# Side-chain changes in a minibinder designed against S-adenosylmethionine decarboxylase proenzyme

The target is S-adenosylmethionine decarboxylase proenzyme from Alphaproteobacteria.

Target sequence: MNFLNKKNIIQNIEEYDLKDFKKNDYWGMHLIVDMENCKKRLIQDKDNIYNFSKNLVATIEMKPFGEPIIEYFATDNPKAAGFSLIQLIETSNISAHFADNSQSVFLDVFSCKSFIPKKVVEVAKNYFMPKKTTSKIILRGVE

Starting binder sequence: GGKFLQVSMPAEEAVKLAKEKLAEFKEKFKDKGLIVNVDLIYDPENGRPPLYVRYIEKDDDDDDDDEELEEALDARFEAQVEEIEAKAKQ

Predicted complex (target, then binder):
Amino acid sequence: MNFLNKKNIIQNIEEYDLKDFKKNDYWGMHLIVDMENCKKRLIQDKDNIYNFSKNLVATIEMKPFGEPIIEYFATDNPKAAGFSLIQLIETSNISAHFADNSQSVFLDVFSCKSFIPKKVVEVAKNYFMPKKTTSKIILRGVE
Amino acid sequence: GGKFLQVSMPAEEAVKLAKEKLAEFKEKFKDKGLIVNVDLIYDPENGRPPLYVRYIEKDDDDDDDDEELEEALDARFEAQVEEIEAKAKQ
Repeated sequence: MNFLNKKNIIQNIEEYDLKDFKKNDYWGMHLIVDMENCKKRLIQDKDNIYNFSKNLVATIEMKPFGEPIIEYFATDNPKAAGFSLIQLIETSNISAHFADNSQSVFLDVFSCKSFIPKKVVEVAKNYFMPKKTTSKIILRGVE
Repeated sequence: GGKFLQVSMPAEEAVKLAKEKLAEFKEKFKDKGLIVNVDLIYDPENGRPPLYVRYIEKDDDDDDDDEELEEALDARFEAQVEEIEAKAKQ
């Protein structure tokens, strides 16, 4: 049982060397970014979310597959109410949920092509302006 | 508000135009209760126009939050310029 294999979970993205991604032949890299106390006027702005998706794809040098899908839903559930984003990319996907009432952003970037996690976090911070950000990397496709 | 779209242009022209439009629209919409910013996203390979003009309504009850937001958006624009200029040198 491999539940305690900490090499696949990187809690400090600043310490991860992308050379190890290729050296260990992982199938994919999954970056998880949680942001708190974001600017409400930015997480509730559909055009801001659209431009975030486009800037992020360009910044991590990915190729988008179609337009981003941005929908507001869960209006009968105050905890979950907010926009969701899905942007397909040729190497997998980007997804996020923007929770209005907690002013939170939950961002996932998953790709089989390596990318620089710090650039993702920088773009996200520039677009949603959180007071607190946490992130981790999960390396996918281990035996 | 107003969206401004350009079909394509070299990176240096995109930066110059974005700076000009940001200054123009900030002046045009001053005293209108709006925070004005330009998103500058240079991705010509994917056919995206590089400029997007944004209008955000000011919060009548919180001038300090408006100032913080406007300052942060200005910093975001400068970071976008730096990123594009770095890519153009590759």

All structures and shifts in binding described here come from computation rather than measurement.

## 1. K58Y and A79V

The first candidate alters the starting binder, which serves as the template (the best design so far). Binder loop residue K58 grazes target R41, and helix 2 residue A79 grazes target N126. On a quick pass, K58Y with A79V is predicted to be binding-neutral, so neither change is kept. Y58 lies against target L42 and hydrogen-bonds to D45, while V79 finds no stable partner. Losses elsewhere, including binder Y52's bond to target D47, may offset the gain.

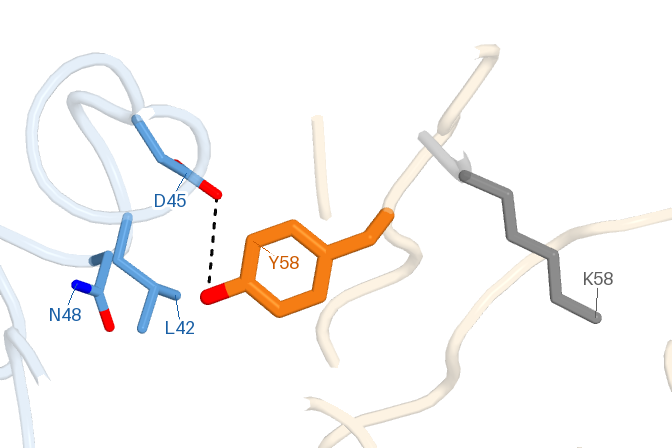
K58Y near target L42, D45 and N48, with the old binder superposed on the new pose (old side chain gray, new orange, target residues blue). Dashes in these pictures mark polar contacts in a single prediction; a bond that most other predictions lack is treated as absent in the text.

## 2. I56E and E57D

In binder strand 3, I56 brushes target R41 and L42, and E57 makes a backbone hydrogen bond to R41. Predicted affinity for I56E with E57D registers as about flat, and the template stands. D57 keeps the backbone bond, which need not depend on side-chain length. E56 rests against target R41 but approaches the negative D45, so added contact and repulsion may cancel.

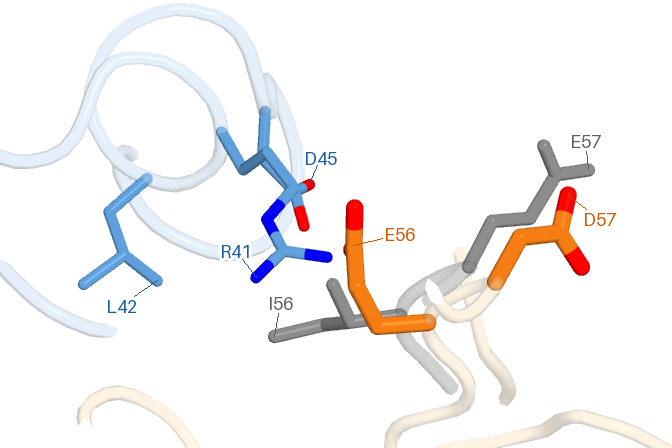
I56E and E57D with target R41, L42 and D45.

## 3. D39H and E83Q

Binder D39, in strand 2, hydrogen-bonds to target N51 and Y127, while E83, in helix 2, just reaches target K119. Applied to the template, D39H with E83Q is predicted to disfavor binding. H39 still touches N51 and Y127 but bonds to neither, and Q83 gains a hydrogen bond to target T59. Losing the carboxylate, a good acceptor for amide and hydroxyl donors, is the likelier cause.

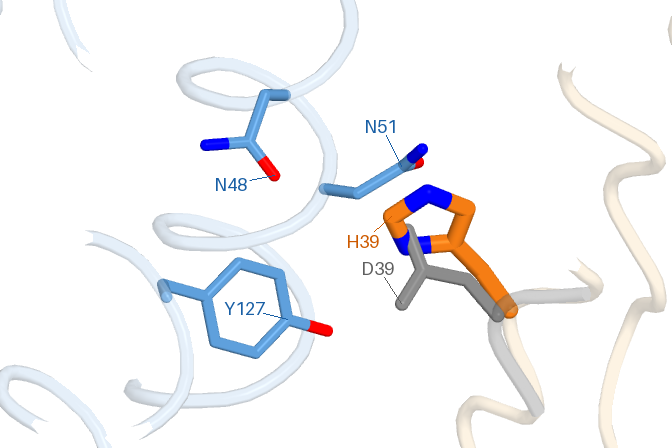
D39H with target N48, N51 and Y127.

## 4. R76L and K87R

In binder helix 2, R76 hydrogen-bonds to target N48 and lies along N126 and Y127, while K87 bonds to the backbone of target A58. When it comes to R76L with K87R, modelled binding gets far worse. The binder cannot be placed reliably, so its new contacts are unknown. Leucine lacks arginine's reach and hydrogen-bond donors, a plausible cause, although K87R may contribute.

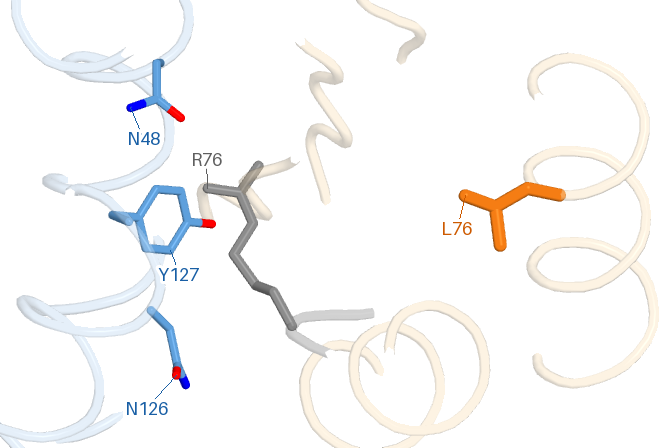
R76L, superposed on the template's pose, with target N48, N126 and Y127.

## 5. R48Q and Q80F

Binder R48, in strand 3, rests against target K54, and Q80, in helix 2, hydrogen-bonds to target Y127. With R48Q and Q80F, the candidate's predicted grip is looser than before. Q48 only skims target Y50, K54 and E67, and F80 skims N55. Binder D39 also loses its hold on Y127. Phenylalanine cannot replace the amide's hydrogen bond, which may unsettle the polar network around that tyrosine.

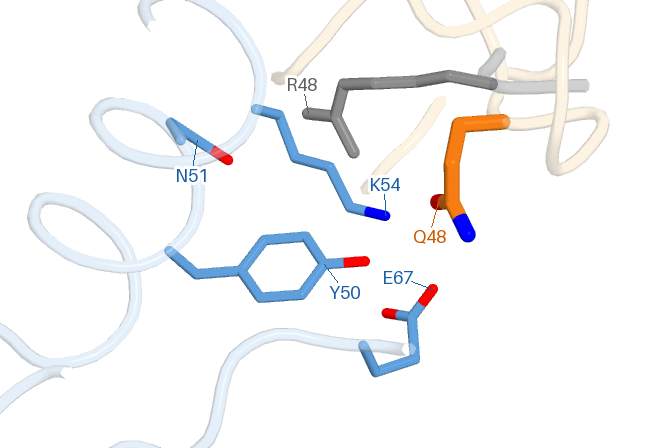
R48Q with target Y50, N51, K54 and E67.

## 6. L69Q and R76I

Binder L69, in helix 2, sits against target L42 and M129, while R76 engages target N48, N126 and Y127. A first computed look suggests that L69Q with R76I hurts binding severely. No dependable model of the complex emerges. Either change could be responsible, since glutamine brings a polar group to a hydrophobic patch and isoleucine's side chain cannot bond to N48.

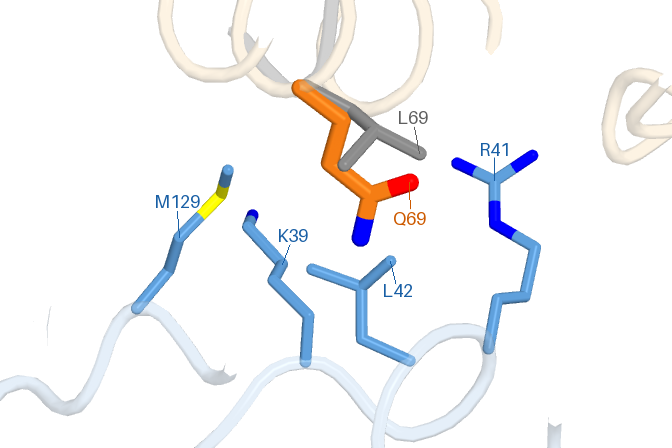
L69Q, superposed on the template's pose, with target K39, R41, L42 and M129.

## 7. R48W and D65Y

Binder R48 contacts target K54, and D65, in helix 2, forms salt bridges with target K39 and R41. For R48W with D65Y, expected affinity is down. W48 makes no lasting contact. Y65 lies against target K39 and R41 and bonds to the backbone of K40 and R41, but these neutral contacts may not repay the loss of charge pairing and of the K54 contact.

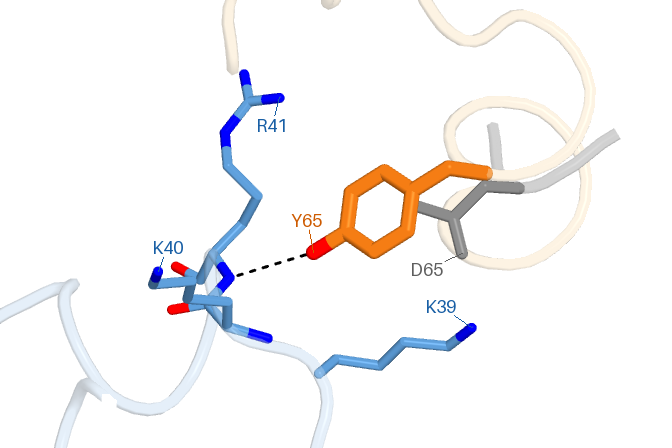
D65Y with target K39, K40 and R41.

## 8. P50F and Y52N

In binder strand 3, P50 has no stable target contact, while Y52 hydrogen-bonds to target D47 and touches N51. Introduced into the template, P50F with Y52N favors binding in the prediction, and this candidate becomes the template. F50 takes over from binder R48 against target K54, and N52 hydrogen-bonds to target N51. Binder P44 also settles against target K54, V57 and A58. The ring plausibly suits lysine's aliphatic stem, and removing proline may steady the strand, but neither change is tested alone.

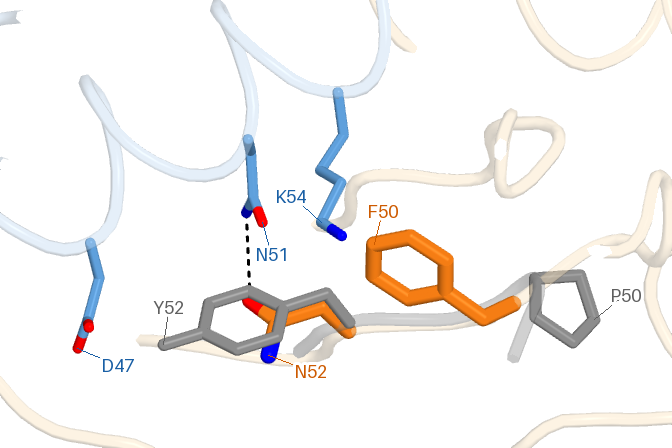
Y52N and P50F with target D47, N51 and K54.

## 9. D66N and R76I

Binder D66, in helix 2, forms a salt bridge with target R41. In this template, R76 bonds to target N48 and the backbone of N126 and lies against Y127. As for D66N with R76I, computed binding gets much worse. N66 holds R41 by a hydrogen bond instead of a salt bridge, and I76 touches only N126. The short, nonpolar isoleucine apparently cannot span arginine's site, and the lost charge at 66 may add to the cost.

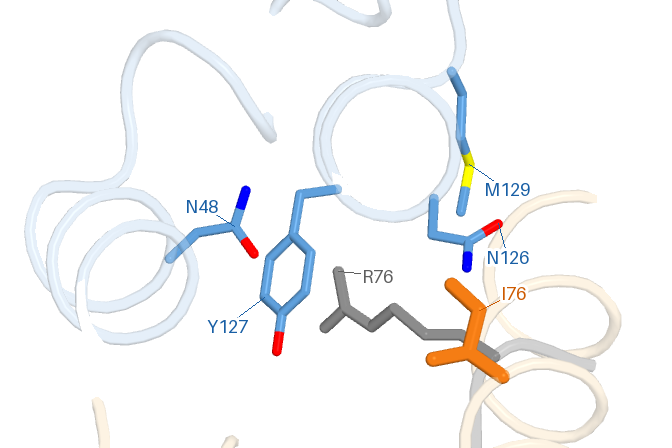
R76I with target N48, N126, Y127 and M129.

## 10. L69Y and A72W

Binder L69 and A72, a helical turn apart, both touch target M129, and L69 also meets target L42. With L69Y and A72W, the modelled grip is far looser than the template's. Y69 contacts target R41 and L42, and W72 contacts N126 and M129. Farther away, binder D39 loses its bond to target Y127, and P44 leaves target K54 and V57. The larger rings may wedge the binder out of position.

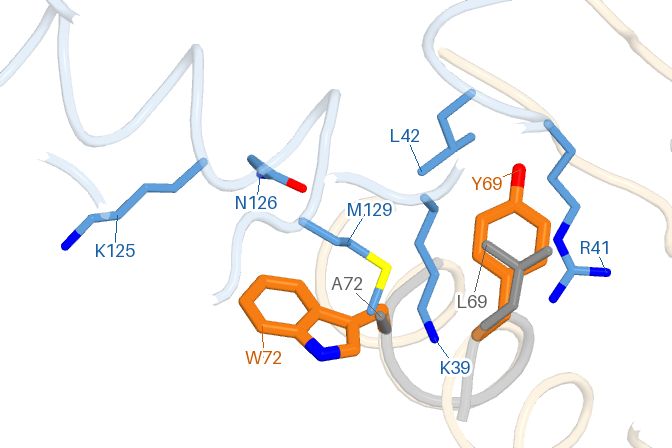
L69Y and A72W with target residues including R41, L42, N126 and M129.

## 11. E57D and R76P

Binder E57 makes a backbone bond to target R41, and R76 spans target N48, N126 and Y127. On a quick pass, E57D with R76P is predicted to hurt binding greatly. The binder's placement is too uncertain to assign contacts. Because E57D appears tolerated in candidate 2, suspicion falls on proline, which removes arginine's bonding groups and probably distorts helix 2.

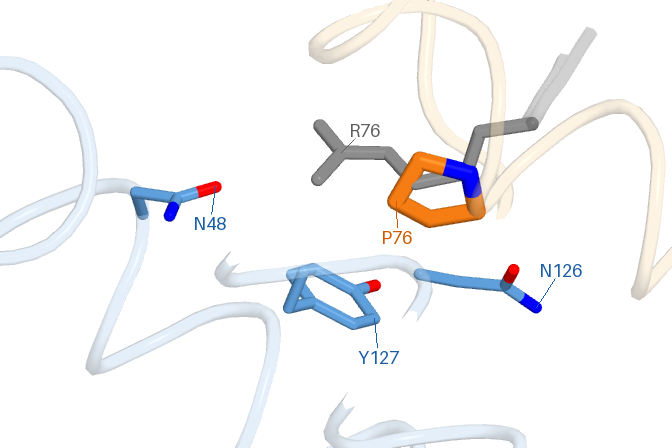
R76P, superposed on the template's pose, with target N48, N126 and Y127.

## 12. N37M and E45I

Binder N37, in strand 2, has no consistent target partner, and loop residue E45 grazes target P64. Predicted affinity for N37M with E45I is up, and both changes enter the template. I45 rests against P64, while M37 only brushes target L42, D45 and N48. Binder Y42 now meets target A58, as P44 leaves K54, V57 and A58. A nonpolar side chain probably suits the proline ring better than a carboxylate does, though M37 may also contribute.

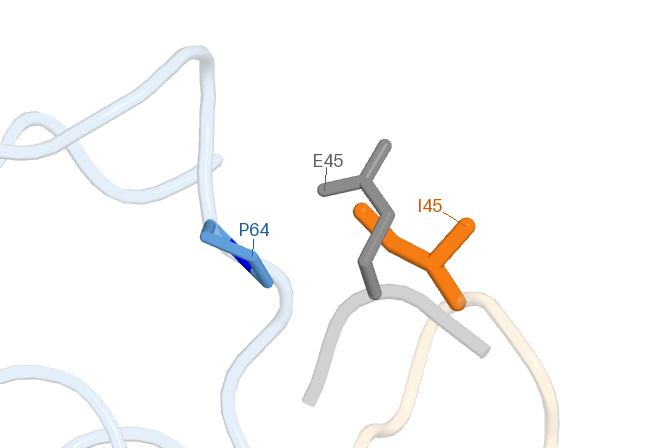
E45I with target P64.

## 13. N52R and D66N

Binder N52 hydrogen-bonds to target N51, and D66 pairs with the charge of target R41. Applied to the template, N52R with D66N is expected to disfavor binding. R52 keeps the N51 bond and adds a salt bridge to target D47, while N66 again keeps only a hydrogen bond to R41. The new bridge may be worth less than the old one, or arginine may itself fit poorly here.

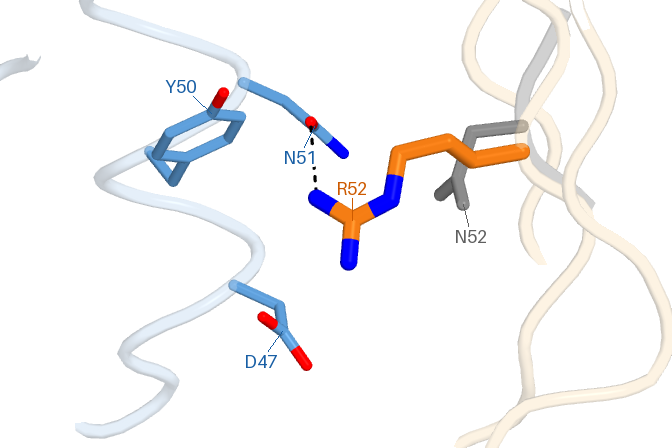
N52R with target D47, Y50 and N51.

## 14. V15A and N52H

Binder V15, in helix 1, makes no regular contact with the target, whereas N52 bonds to target N51. When it comes to V15A with N52H, predicted binding gets worse. A15 stays out of the interface and H52 keeps the N51 bond, but binder D39 loses contact with target Y127. The bulkier histidine may disturb the nearby polar network, or alanine may loosen the binder's fold; the contacts do not distinguish these.

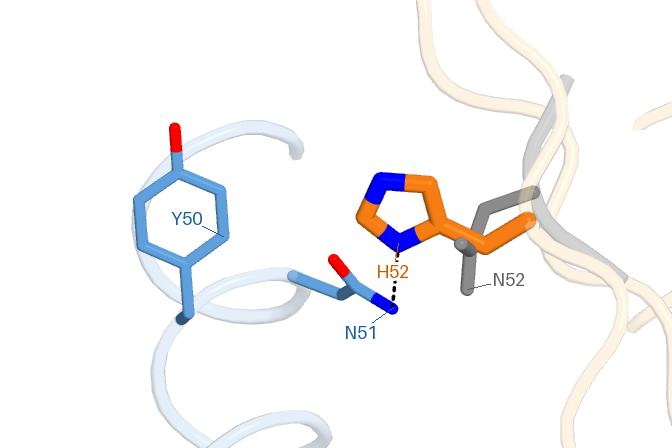
N52H with target Y50 and N51.

## 15. V81L and K87E

In binder helix 2, V81 has no settled target contact, and K87 now lightly touches target A58 and E61. With V81L and K87E, the computed grip is much looser than before. L81 remains off the interface, while E87 puts a negative charge beside target E61. Despite new salt bridges elsewhere, binder Y42 and I45 lose target A58 and P64, respectively. Repulsion may be pushing this edge of the interface apart.

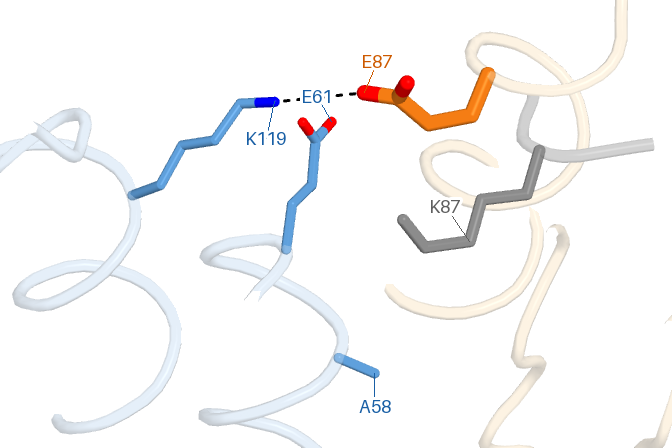
K87E with target A58, E61 and K119.

## 16. I45T and Q80R

Binder I45 lies against target P64, and Q80 hydrogen-bonds to target Y127. For I45T with Q80R, modelled affinity is sharply down. T45 makes no lasting contact, R80 merely grazes target N55, and binder F50 leaves target K54. Threonine is probably too small and polar for the proline, while arginine, like phenylalanine in candidate 5, seems unable to reproduce glutamine's bonding geometry.

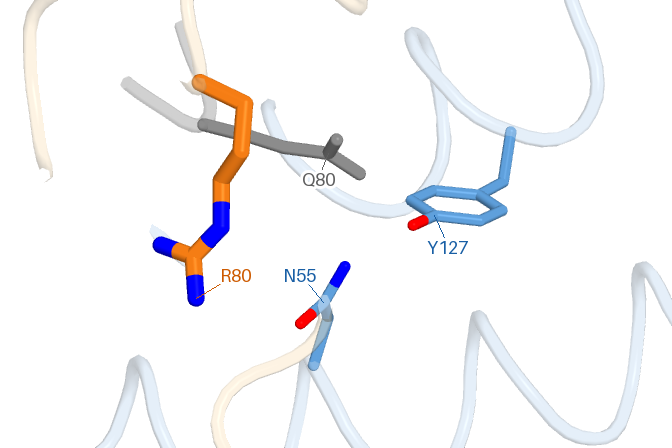
Q80R with target N55 and Y127.

## 17. R54E and R76K

Binder R54, in strand 3, forms a salt bridge with target D45 and touches D47, while R76 bonds to target N48 and lies along N126 and Y127. Introduced into the template, R54E with R76K is predicted to disfavor binding strongly. E54 bonds to target N51 but sits near the like charge of D47. K76 keeps N126 and Y127 but loses the N48 bond. Both the charge reversal and the missing guanidinium plausibly contribute.

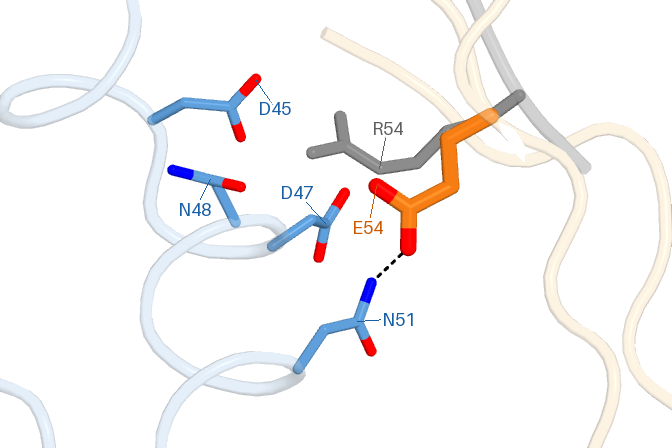
R54E with target D45, D47, N48 and N51.

## Final design and what the predictions favor

The best design is candidate 12, which carries N37M, E45I, P50F and Y52N. It is predicted to bind far better than the starting binder, and its interface is modelled with confidence.

Final binder sequence: GGKFLQVSMPAEEAVKLAKEKLAEFKEKFKDKGLIVMVDLIYDPINGRPFLNVRYIEKDDDDDDDDEELEEALDARFEAQVEEIEAKAKQ

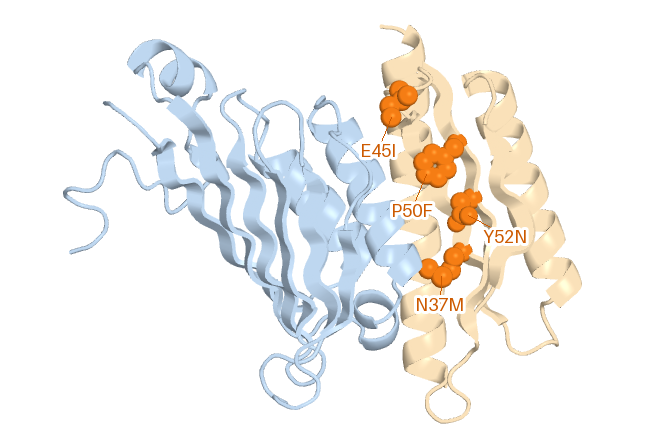
The whole final complex, with the target pale blue, the binder pale orange and the side chains that differ from the start as orange spheres.

The predictions favor a polar center in which binder D39, N52, R76 and Q80 hydrogen-bond to target N48, N51 and Y127. This suggests a short carboxylate at 39, amides at 52 and 80, and arginine at 76. Every candidate that replaces R76, even with lysine, fares far worse, although each also carries another change.

Around that center, the predictions favor complementary charges: acidic binder D65, D66 and E68 facing the basic patch of target K39 and R41, and basic binder R54 facing target D45 and D47. They also favor nonpolar side chains of fitting size, with binder L69, A72 and L73 on the patch formed by target L42 and M129, binder I41 and F50 against target K54, Y42 against target A58, and P44 and I45 against target P64.

Because the changes come in pairs, individual preferences remain inferences. On that basis, the predictions argue against acidic residues at binder positions 54 and 87, large rings at 69 and 72 together, neutral replacements at 65 or 66, and side chains that give up the hydrogen bonds to target N48 and Y127.